An antibody at this site on the SCP2 domain-containing protein from Gammaproteobacteria faces a mixed surface. Exposed hydrophobic side chains lie on helices among arginines and glutamines, so a binder has to cover greasy patches without stranding charged or polar groups away from water.

Target: MQDARELLTRLPLCFKPDAAGDLSMTAQYLTQHPVYITIENGHCSAHEGLARAPDVTFRIRDDHLIKLMTGRMRGITAFLTGRLKVEGNYRLAQKLQQVFDTSRLR

Starting Fv: VH: EVQLVESGAEVKKPGSSVKVSCKASGGTSRINLMSWVRQAPGQGLEWMGRILFEEDHPRYAQKFQGRVTITADESTSTAYMELSSLRSEDTAVYYCARIQVPGLRLRMAYWGQGTTVTVSS VL: QSALTQPASVSGSLGQSVTISCTGTSSNIGGGGYVSWYQQHPGKAPNLMIYDTNRQSGVSNRFSGSKSGNTASLTISGLQAEDEADYYCSSSTSSNTWVFGGGTKLTVL

Backbone model:
Amino acid sequence: MQDARELLTRLPLCFKPDAAGDLSMTAQYLTQHPVYITIENGHCSAHEGLARAPDVTFRIRDDHLIKLMTGRMRGITAFLTGRLKVEGNYRLAQKLQQVFDTSRLR
Amino acid sequence: EVQLVESGAEVKKPGSSVKVSCKASGGTSRINLMSWVRQAPGQGLEWMGRILFEEDHPRYAQKFQGRVTITADESTSTAYMELSSLRSEDTAVYYCARIQVPGLRLRMAYWGQGTTVTVSS
Amino acid sequence: QSALTQPASVSGSLGQSVTISCTGTSSNIGGGGYVSWYQQHPGKAPNLMIYDTNRQSGVSNRFSGSKSGNTASLTISGLQAEDEADYYCSSSTSSNTWVFGGGTKLTVL
């Protein structure tokens, strides 16, 4: 059984440095146990807790995050139904989809 | 590509309701997202609401909340918009528009021909 | 409810350029909402011209869109008689809804 915190902390294992180029950003996931992801200089790391100045924040219930990360729900469907709320620079949400291969989390 | 065909013109009395249909054909997107937009004579476009067919999940503009009901029938690829408690101010052309979704760049790419609804006593 | 402000009318001569503005708020354009532009000839349904900064398929490269802060702009260069129409901007909002501007009538002189 997977939980949202475990999936988010494993997200760097799915990172595609070649797709990221020189991307620099912080993405914050406001699940029950928050996690933020930093991408910088072709590297990705995950950190439990809150970021000081995230570029984008995702508000989502743990059960919806699990469906999203395991491919059982599409990101656009989650956004349109209000299951995923995006604050800040939400154009970066599209970029994030391009730099991870989440098939490893299924 | 996508073609949208709306139901025919309607003449209604004040206080009644109208239900306009919009049948979609073509397209390969797995997401069916349909908007309703109206235009009173000589006036601008006014977004009324939209529905996601896959989830049967409507969202409405605040102005119409409580008077509009938007539904969908996946089996016939048809969306419906029902507006209740009609007034003369509801006289307008009612358009359906398919929202195209690549990359969160949501836009109303395909439009029906419009349905004229006239509310008169 | 319309929260986007457009000029009621603009005019330009054949062959020249015009720009139509669309000003919103932080809850739509300024908050990263996606702006689209629609052309409408009398008696016809609206026709999508620009979404974000992209032209819809089949739209002339004389049409371009831009955005800065709370304001989006549609620029039409090399004006032709057929460009005479009403133009509407729209934006998505932070609550997953859409709003339209009040429309701009373009007159080609």

Nothing was measured in the laboratory; all structures and effects on binding are model predictions. Residues are numbered sequentially along each chain, and the starting Fv served as the first lead.

## Mutant 1: CDR-H2 and CDR-L1

Heavy-chain E55->D shortened a residue that lay against target T77 and T81 and formed a salt bridge with R83. Light-chain Y34->L replaced a ring resting on target R91. The mutant came out behind in the prediction, with no dependable binding geometry. Lost reach at either position could explain this.

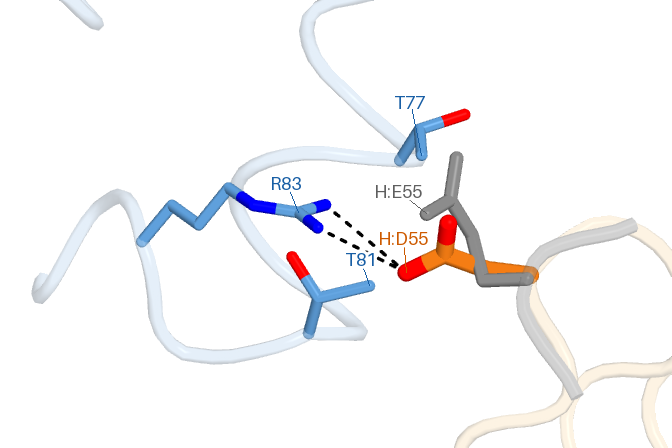
Heavy-chain E55->D beside target T77, T81 and R83, with the old side chain gray, the new one orange and target residues blue. Dashes in these pictures mark polar contacts in a single prediction; the text goes by what most predictions agree on, which may be fewer bonds.

## Mutant 2: CDR-H2 and CDR-H3

Heavy-chain E55->R reversed the charge facing target R83, while heavy-chain L104->T replaced a leucine touching target I76. The prediction put this pair behind the current lead. Its placement was uncertain, but charge repulsion and reduced hydrophobic cover are both plausible costs.

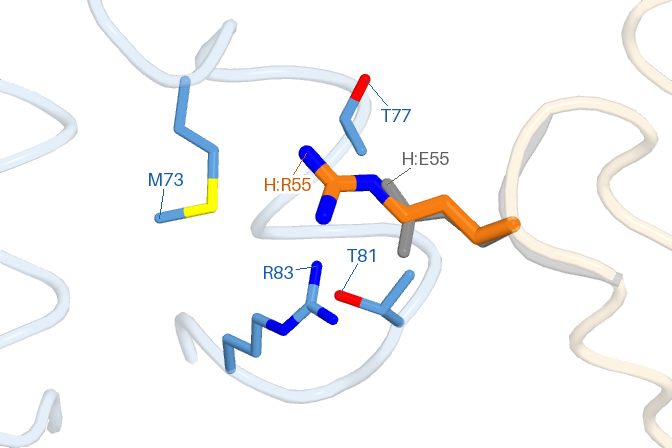
Heavy-chain E55->R, overlaid on the earlier design's pose, with target M73, T77, T81 and R83.

## Mutant 3: CDR-L1

Light-chain G32->E and Y34->D put acids where the glycine had grazed target Y90 and R91 and the tyrosine had leaned on R91. This mutant fell behind in the prediction and could not be placed reliably. Any attraction to the arginine apparently failed to offset losing the ring, the glycine's flexibility, or both.

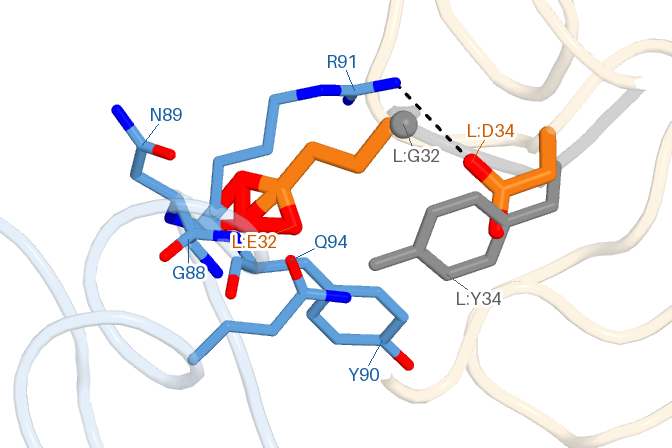
Light-chain G32->E and Y34->D with target G88, N89, Y90, R91 and Q94.

## Mutant 4: CDR-H2 and CDR-L2

Heavy-chain R50->M changed a hydrogen-bond donor to the backbone of target L80, and light-chain D52->S changed the salt-bridge partner of target R91. Together they came out behind, and the modelled complex was uncertain. Methionine cannot donate that bond and serine carries no charge, so either loss may have mattered.

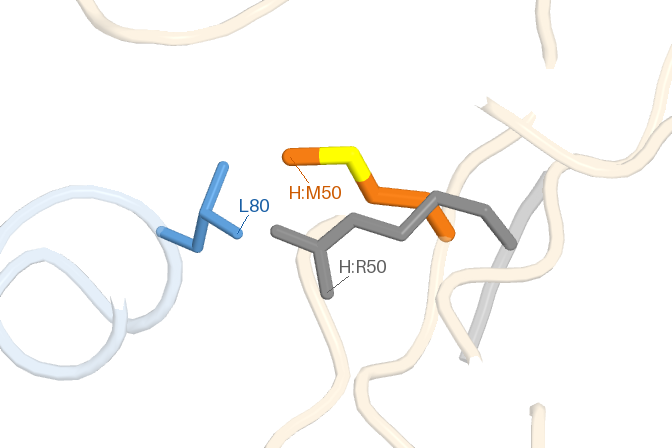
Heavy-chain R50->M beside target L80.

## Mutant 5: CDR-H3 and CDR-L3

Heavy-chain V101->L enlarged a residue just touching target I76. Light-chain N96->D altered one that sat against target F79 and hydrogen-bonded to its backbone. In the prediction, the mutant trailed the current lead. No trustworthy structure emerged, though aspartate lacks the amide's donor group and leucine may have crowded its surroundings.

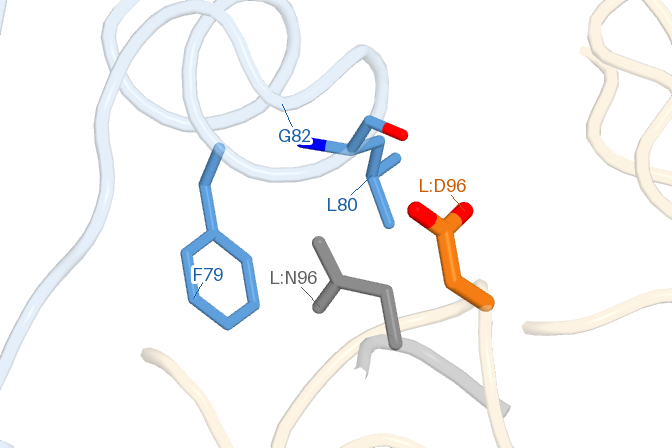
Light-chain N96->D, overlaid on the earlier design's pose, with target F79, L80 and G82.

## Mutant 6: CDR-H1 and CDR-H3

Heavy-chain R30->Y removed a positive charge near target R74, and heavy-chain G103->Y added a ring where glycine had skimmed target Q94. The pair finished behind, without a well-defined predicted complex. Added bulk may have outweighed any relief of repulsion.

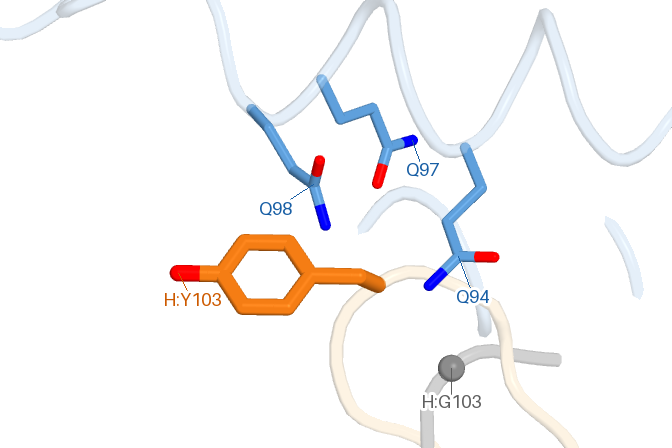
Heavy-chain G103->Y with target Q94, Q97 and Q98.

## Mutant 7: CDR-L3

Light-chain S92->T added a methyl group to a residue in marginal contact with target Y90. It came out about level in the prediction and was not kept. The threonine found no lasting partner, and light-chain Y34 lost its contact with target R91, apparently at little cost.

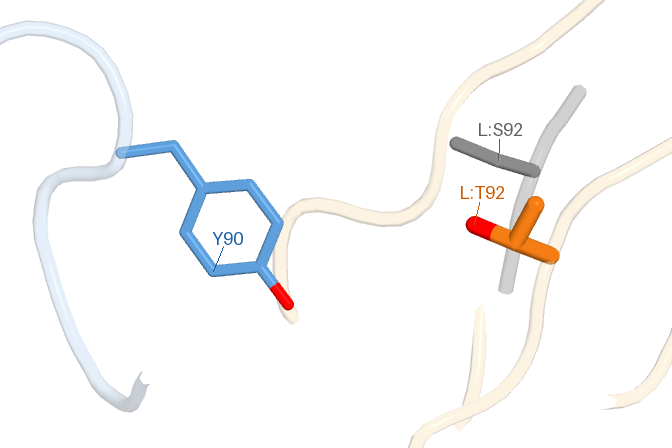
Light-chain S92->T near target Y90.

## Mutant 8: CDR-H1

Heavy-chain R30->S put a small, neutral side chain in place of the arginine near target R74. The prediction was essentially unchanged, and the starting Fv remained the current lead. Serine hydrogen-bonded to R74, which suggests that trading this repulsion for a neutral polar contact was worth little alone.

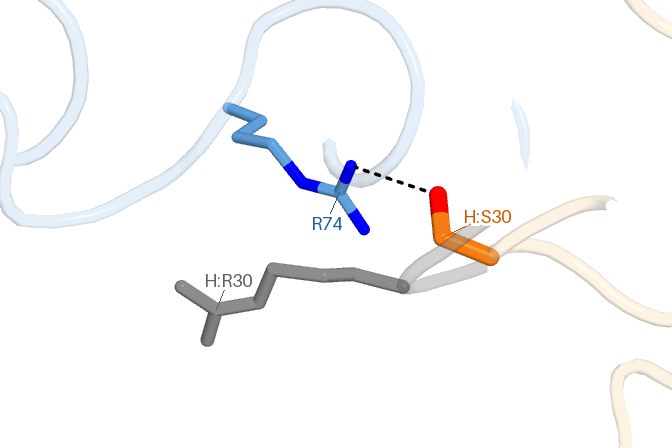
Heavy-chain R30->S beside target R74.

## Mutant 9: CDR-H1 and CDR-L1

Heavy-chain R30->D reversed the charge next to target R74. Light-chain G33->Y replaced a glycine whose backbone hydrogen-bonded to target Y90. This mutant came out far ahead in the prediction and became the current lead.

The aspartate formed a salt bridge with target R74, and the new ring settled against target Y90. Light-chain G31 gained a backbone-to-backbone hydrogen bond with that same tyrosine, and light-chain K67 came to rest on target R91. Charge pairing and aromatic packing may both have helped, but their shares cannot be separated.

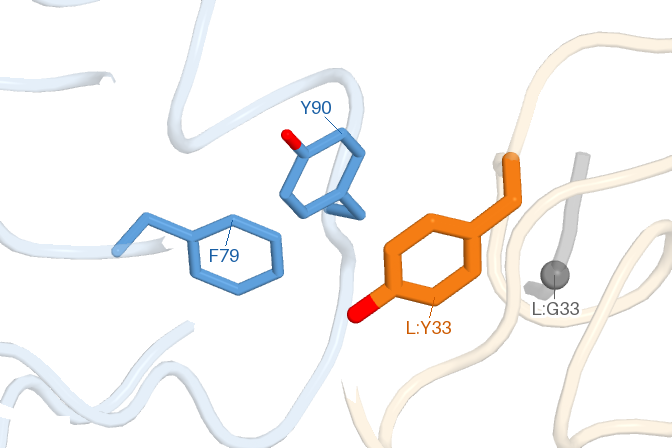
Light-chain G33->Y with target F79 and Y90.

## Mutant 10: CDR-H2 and CDR-L1

Heavy-chain E55->V removed the acid contacting target T77, T81 and R83. Light-chain G32->Y changed a glycine whose backbone now hydrogen-bonded to target R91. The prediction placed the mutant behind the current lead.

The tyrosine spread over target G88, N89 and Y90, with its backbone bonding to Y90 and R91. However, valine only brushed target T81, and the recently gained light-chain G31 and K67 contacts disappeared. The new packing probably could not repay those losses and the missing salt bridge.

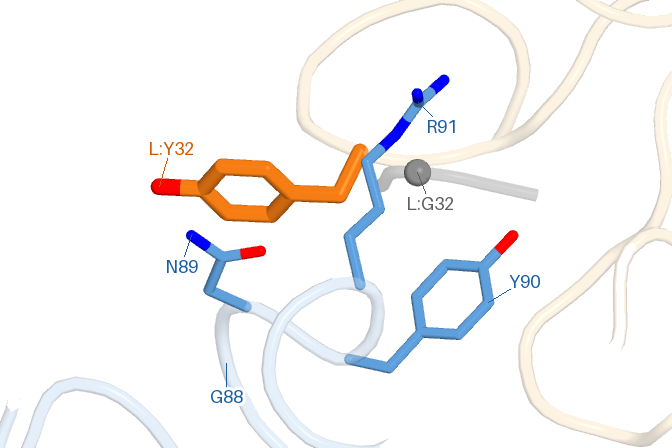
Light-chain G32->Y with target G88, N89, Y90 and R91.

## Mutant 11: CDR-H2

Heavy-chain R50->L replaced the arginine bonded to the backbone of target L80. Alone, it left the design far behind in the prediction. Leucine scarcely reached L80, and heavy-chain E55 lost its packing against target T81. New contacts appeared, including hydrogen bonds from light-chain Y33 and N96 to the target backbone, but they seem to have been poor substitutes for the arginine's bond and reach.

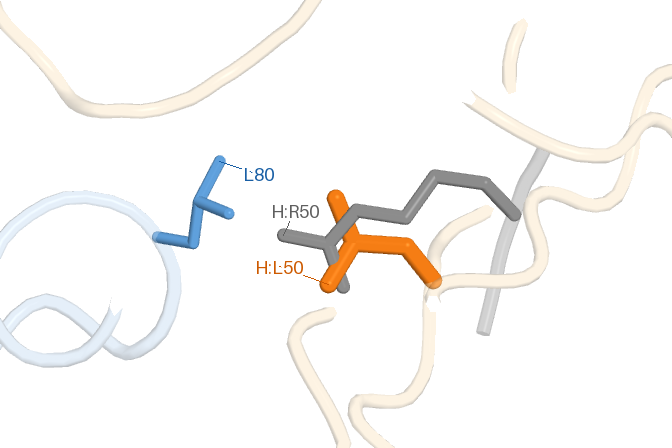
Heavy-chain R50->L beside target L80.

## Mutant 12: CDR-H1 and CDR-H3

Heavy-chain I31->N and V101->Y changed aliphatic residues lying against target R74 and I76, respectively. The mutant came out far behind, with no reliable predicted arrangement. The amide may have been too polar for its position, or the ring too large.

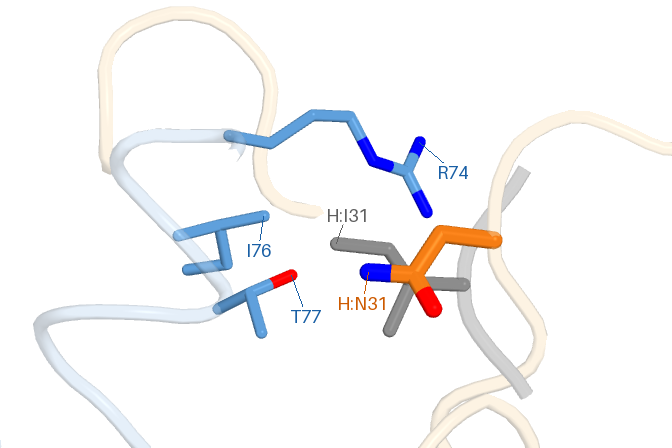
Heavy-chain I31->N with target R74, I76 and T77.

## Mutant 13: CDR-H3

Heavy-chain R105->K kept the positive charge at a position with no consistent target contact. It moved ahead in the prediction and was carried forward in the current lead. Lysine made no consistent contact either, so the interface contacts do not explain the gain.

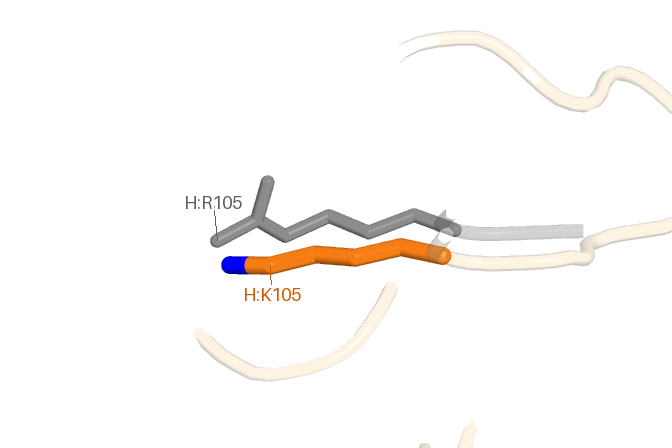
Heavy-chain R105->K, with no target residue close enough to be drawn.

## Mutant 14: CDR-H2 and CDR-L1

Heavy-chain R59->T altered a residue without a regular target partner, while light-chain Y33->V removed a ring then nestled against target F79 and Y90. The prediction put them far behind the current lead.

Threonine only grazed target L80, and valine target R91. Light-chain G31, K67 and N96 lost contacts with target Y90, R91 and L80, respectively. The ring may have braced this wider network, although the heavy-chain mutation could also have contributed.

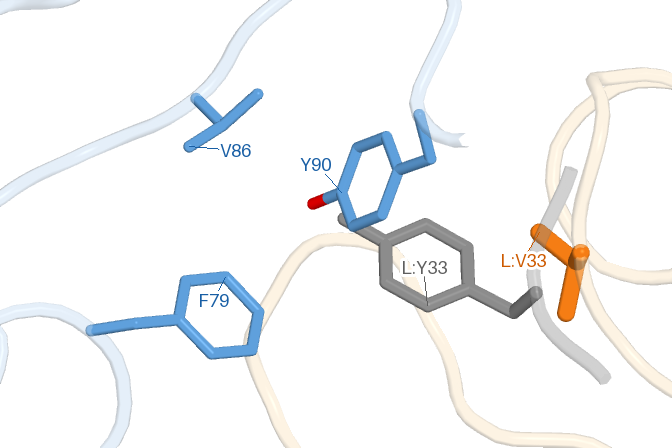
Light-chain Y33->V with target F79, V86 and Y90.

## Mutant 15: CDR-H3 and CDR-L1

Heavy-chain P102->N replaced a proline lacking any persistent target contact. Light-chain Y34->F took the hydroxyl from a residue that lay against target Y90, R91 and Q94 and hydrogen-bonded to Q94. The pair came out ahead in the prediction, and both joined the current lead.

Phenylalanine kept the packing, suggesting the hydroxyl was dispensable, while asparagine lightly touched target Q94. Heavy-chain L104 gained packing against target Y90 and A93 and a backbone hydrogen bond to Y90, though light-chain G32 lost a bond to target R91. Removing the proline may have let CDR-H3 settle closer, but neither mutation was tested alone.

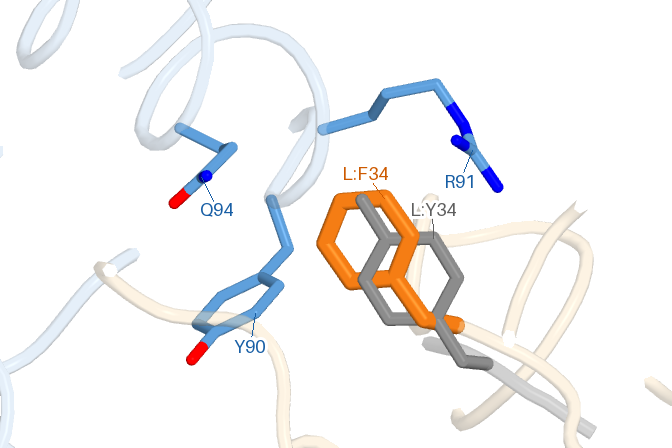
Light-chain Y34->F with target Y90, R91 and Q94.

## Mutant 16: CDR-H3 and CDR-L1

Heavy-chain G103->N added a side chain where glycine skimmed target I76, Q94 and Q97. Light-chain F34->L replaced the ring covering target Y90, R91 and Q94. This mutant landed far behind in the prediction.

Leucine held no stable contact, and asparagine merely brushed target Q94, Q97 and Q98. Heavy-chain L104 traded target A93 for Q97, and light-chain G32 and K67 lost contacts with target R91. Losing the broad aromatic face is a likely cause, possibly alongside strain from replacing glycine.

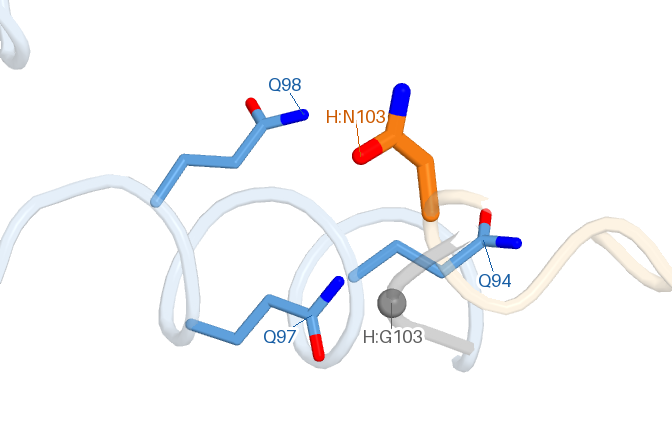
Heavy-chain G103->N with target Q94, Q97 and Q98.

## The resulting design

Mutant 15 was the best overall, far ahead of the start in the prediction and with a confidently modelled interface. It carried heavy-chain R30->D, P102->N and R105->K with light-chain G33->Y and Y34->F.

Final Fv: VH: EVQLVESGAEVKKPGSSVKVSCKASGGTSDINLMSWVRQAPGQGLEWMGRILFEEDHPRYAQKFQGRVTITADESTSTAYMELSSLRSEDTAVYYCARIQVNGLKLRMAYWGQGTTVTVSS VL: QSALTQPASVSGSLGQSVTISCTGTSSNIGGGYFVSWYQQHPGKAPNLMIYDTNRQSGVSNRFSGSKSGNTASLTISGLQAEDEADYYCSSSTSSNTWVFGGGTKLTVL

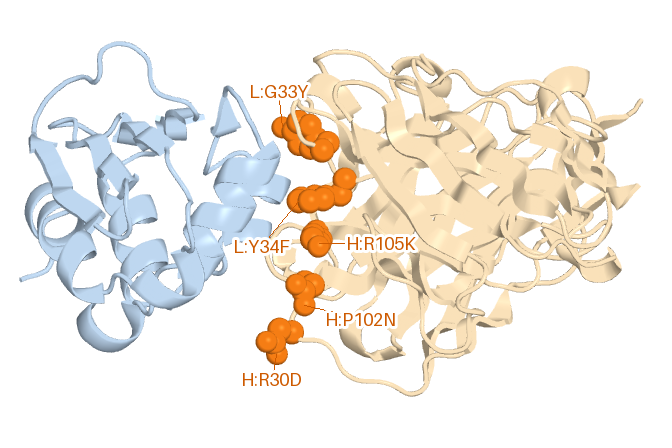
The final complex, with the target pale blue, the binder pale orange and side chains that differ from the start as orange spheres.

## What the predictions favored

The predictions favored acids opposite the target's arginines: heavy-chain D30 at target R74, heavy-chain E55 at target R83, and light-chain D52 at target R91. Aliphatic residues covered the hydrophobic patch, with heavy-chain I31, V101, L104 and L106 around target I76, and heavy-chain L33 and L52 on target L80. Around target Y90, the preferred designs had aromatic rings at light-chain 33 and 34. Heavy-chain R50 and light-chain N96 supplied hydrogen bonds to the target backbone at L80 and F79.

The case for heavy-chain R50 was the most direct; most other preferences rest on paired mutations or modelled contacts alone. Within that limit, the predictions argued against removing those hydrogen-bond donors, shortening or neutralizing heavy-chain E55, reversing its charge, or swapping the light-chain rings for aliphatic side chains. They also favored keeping heavy-chain V101 compact and leaving glycine at heavy-chain 103 and light-chain 32.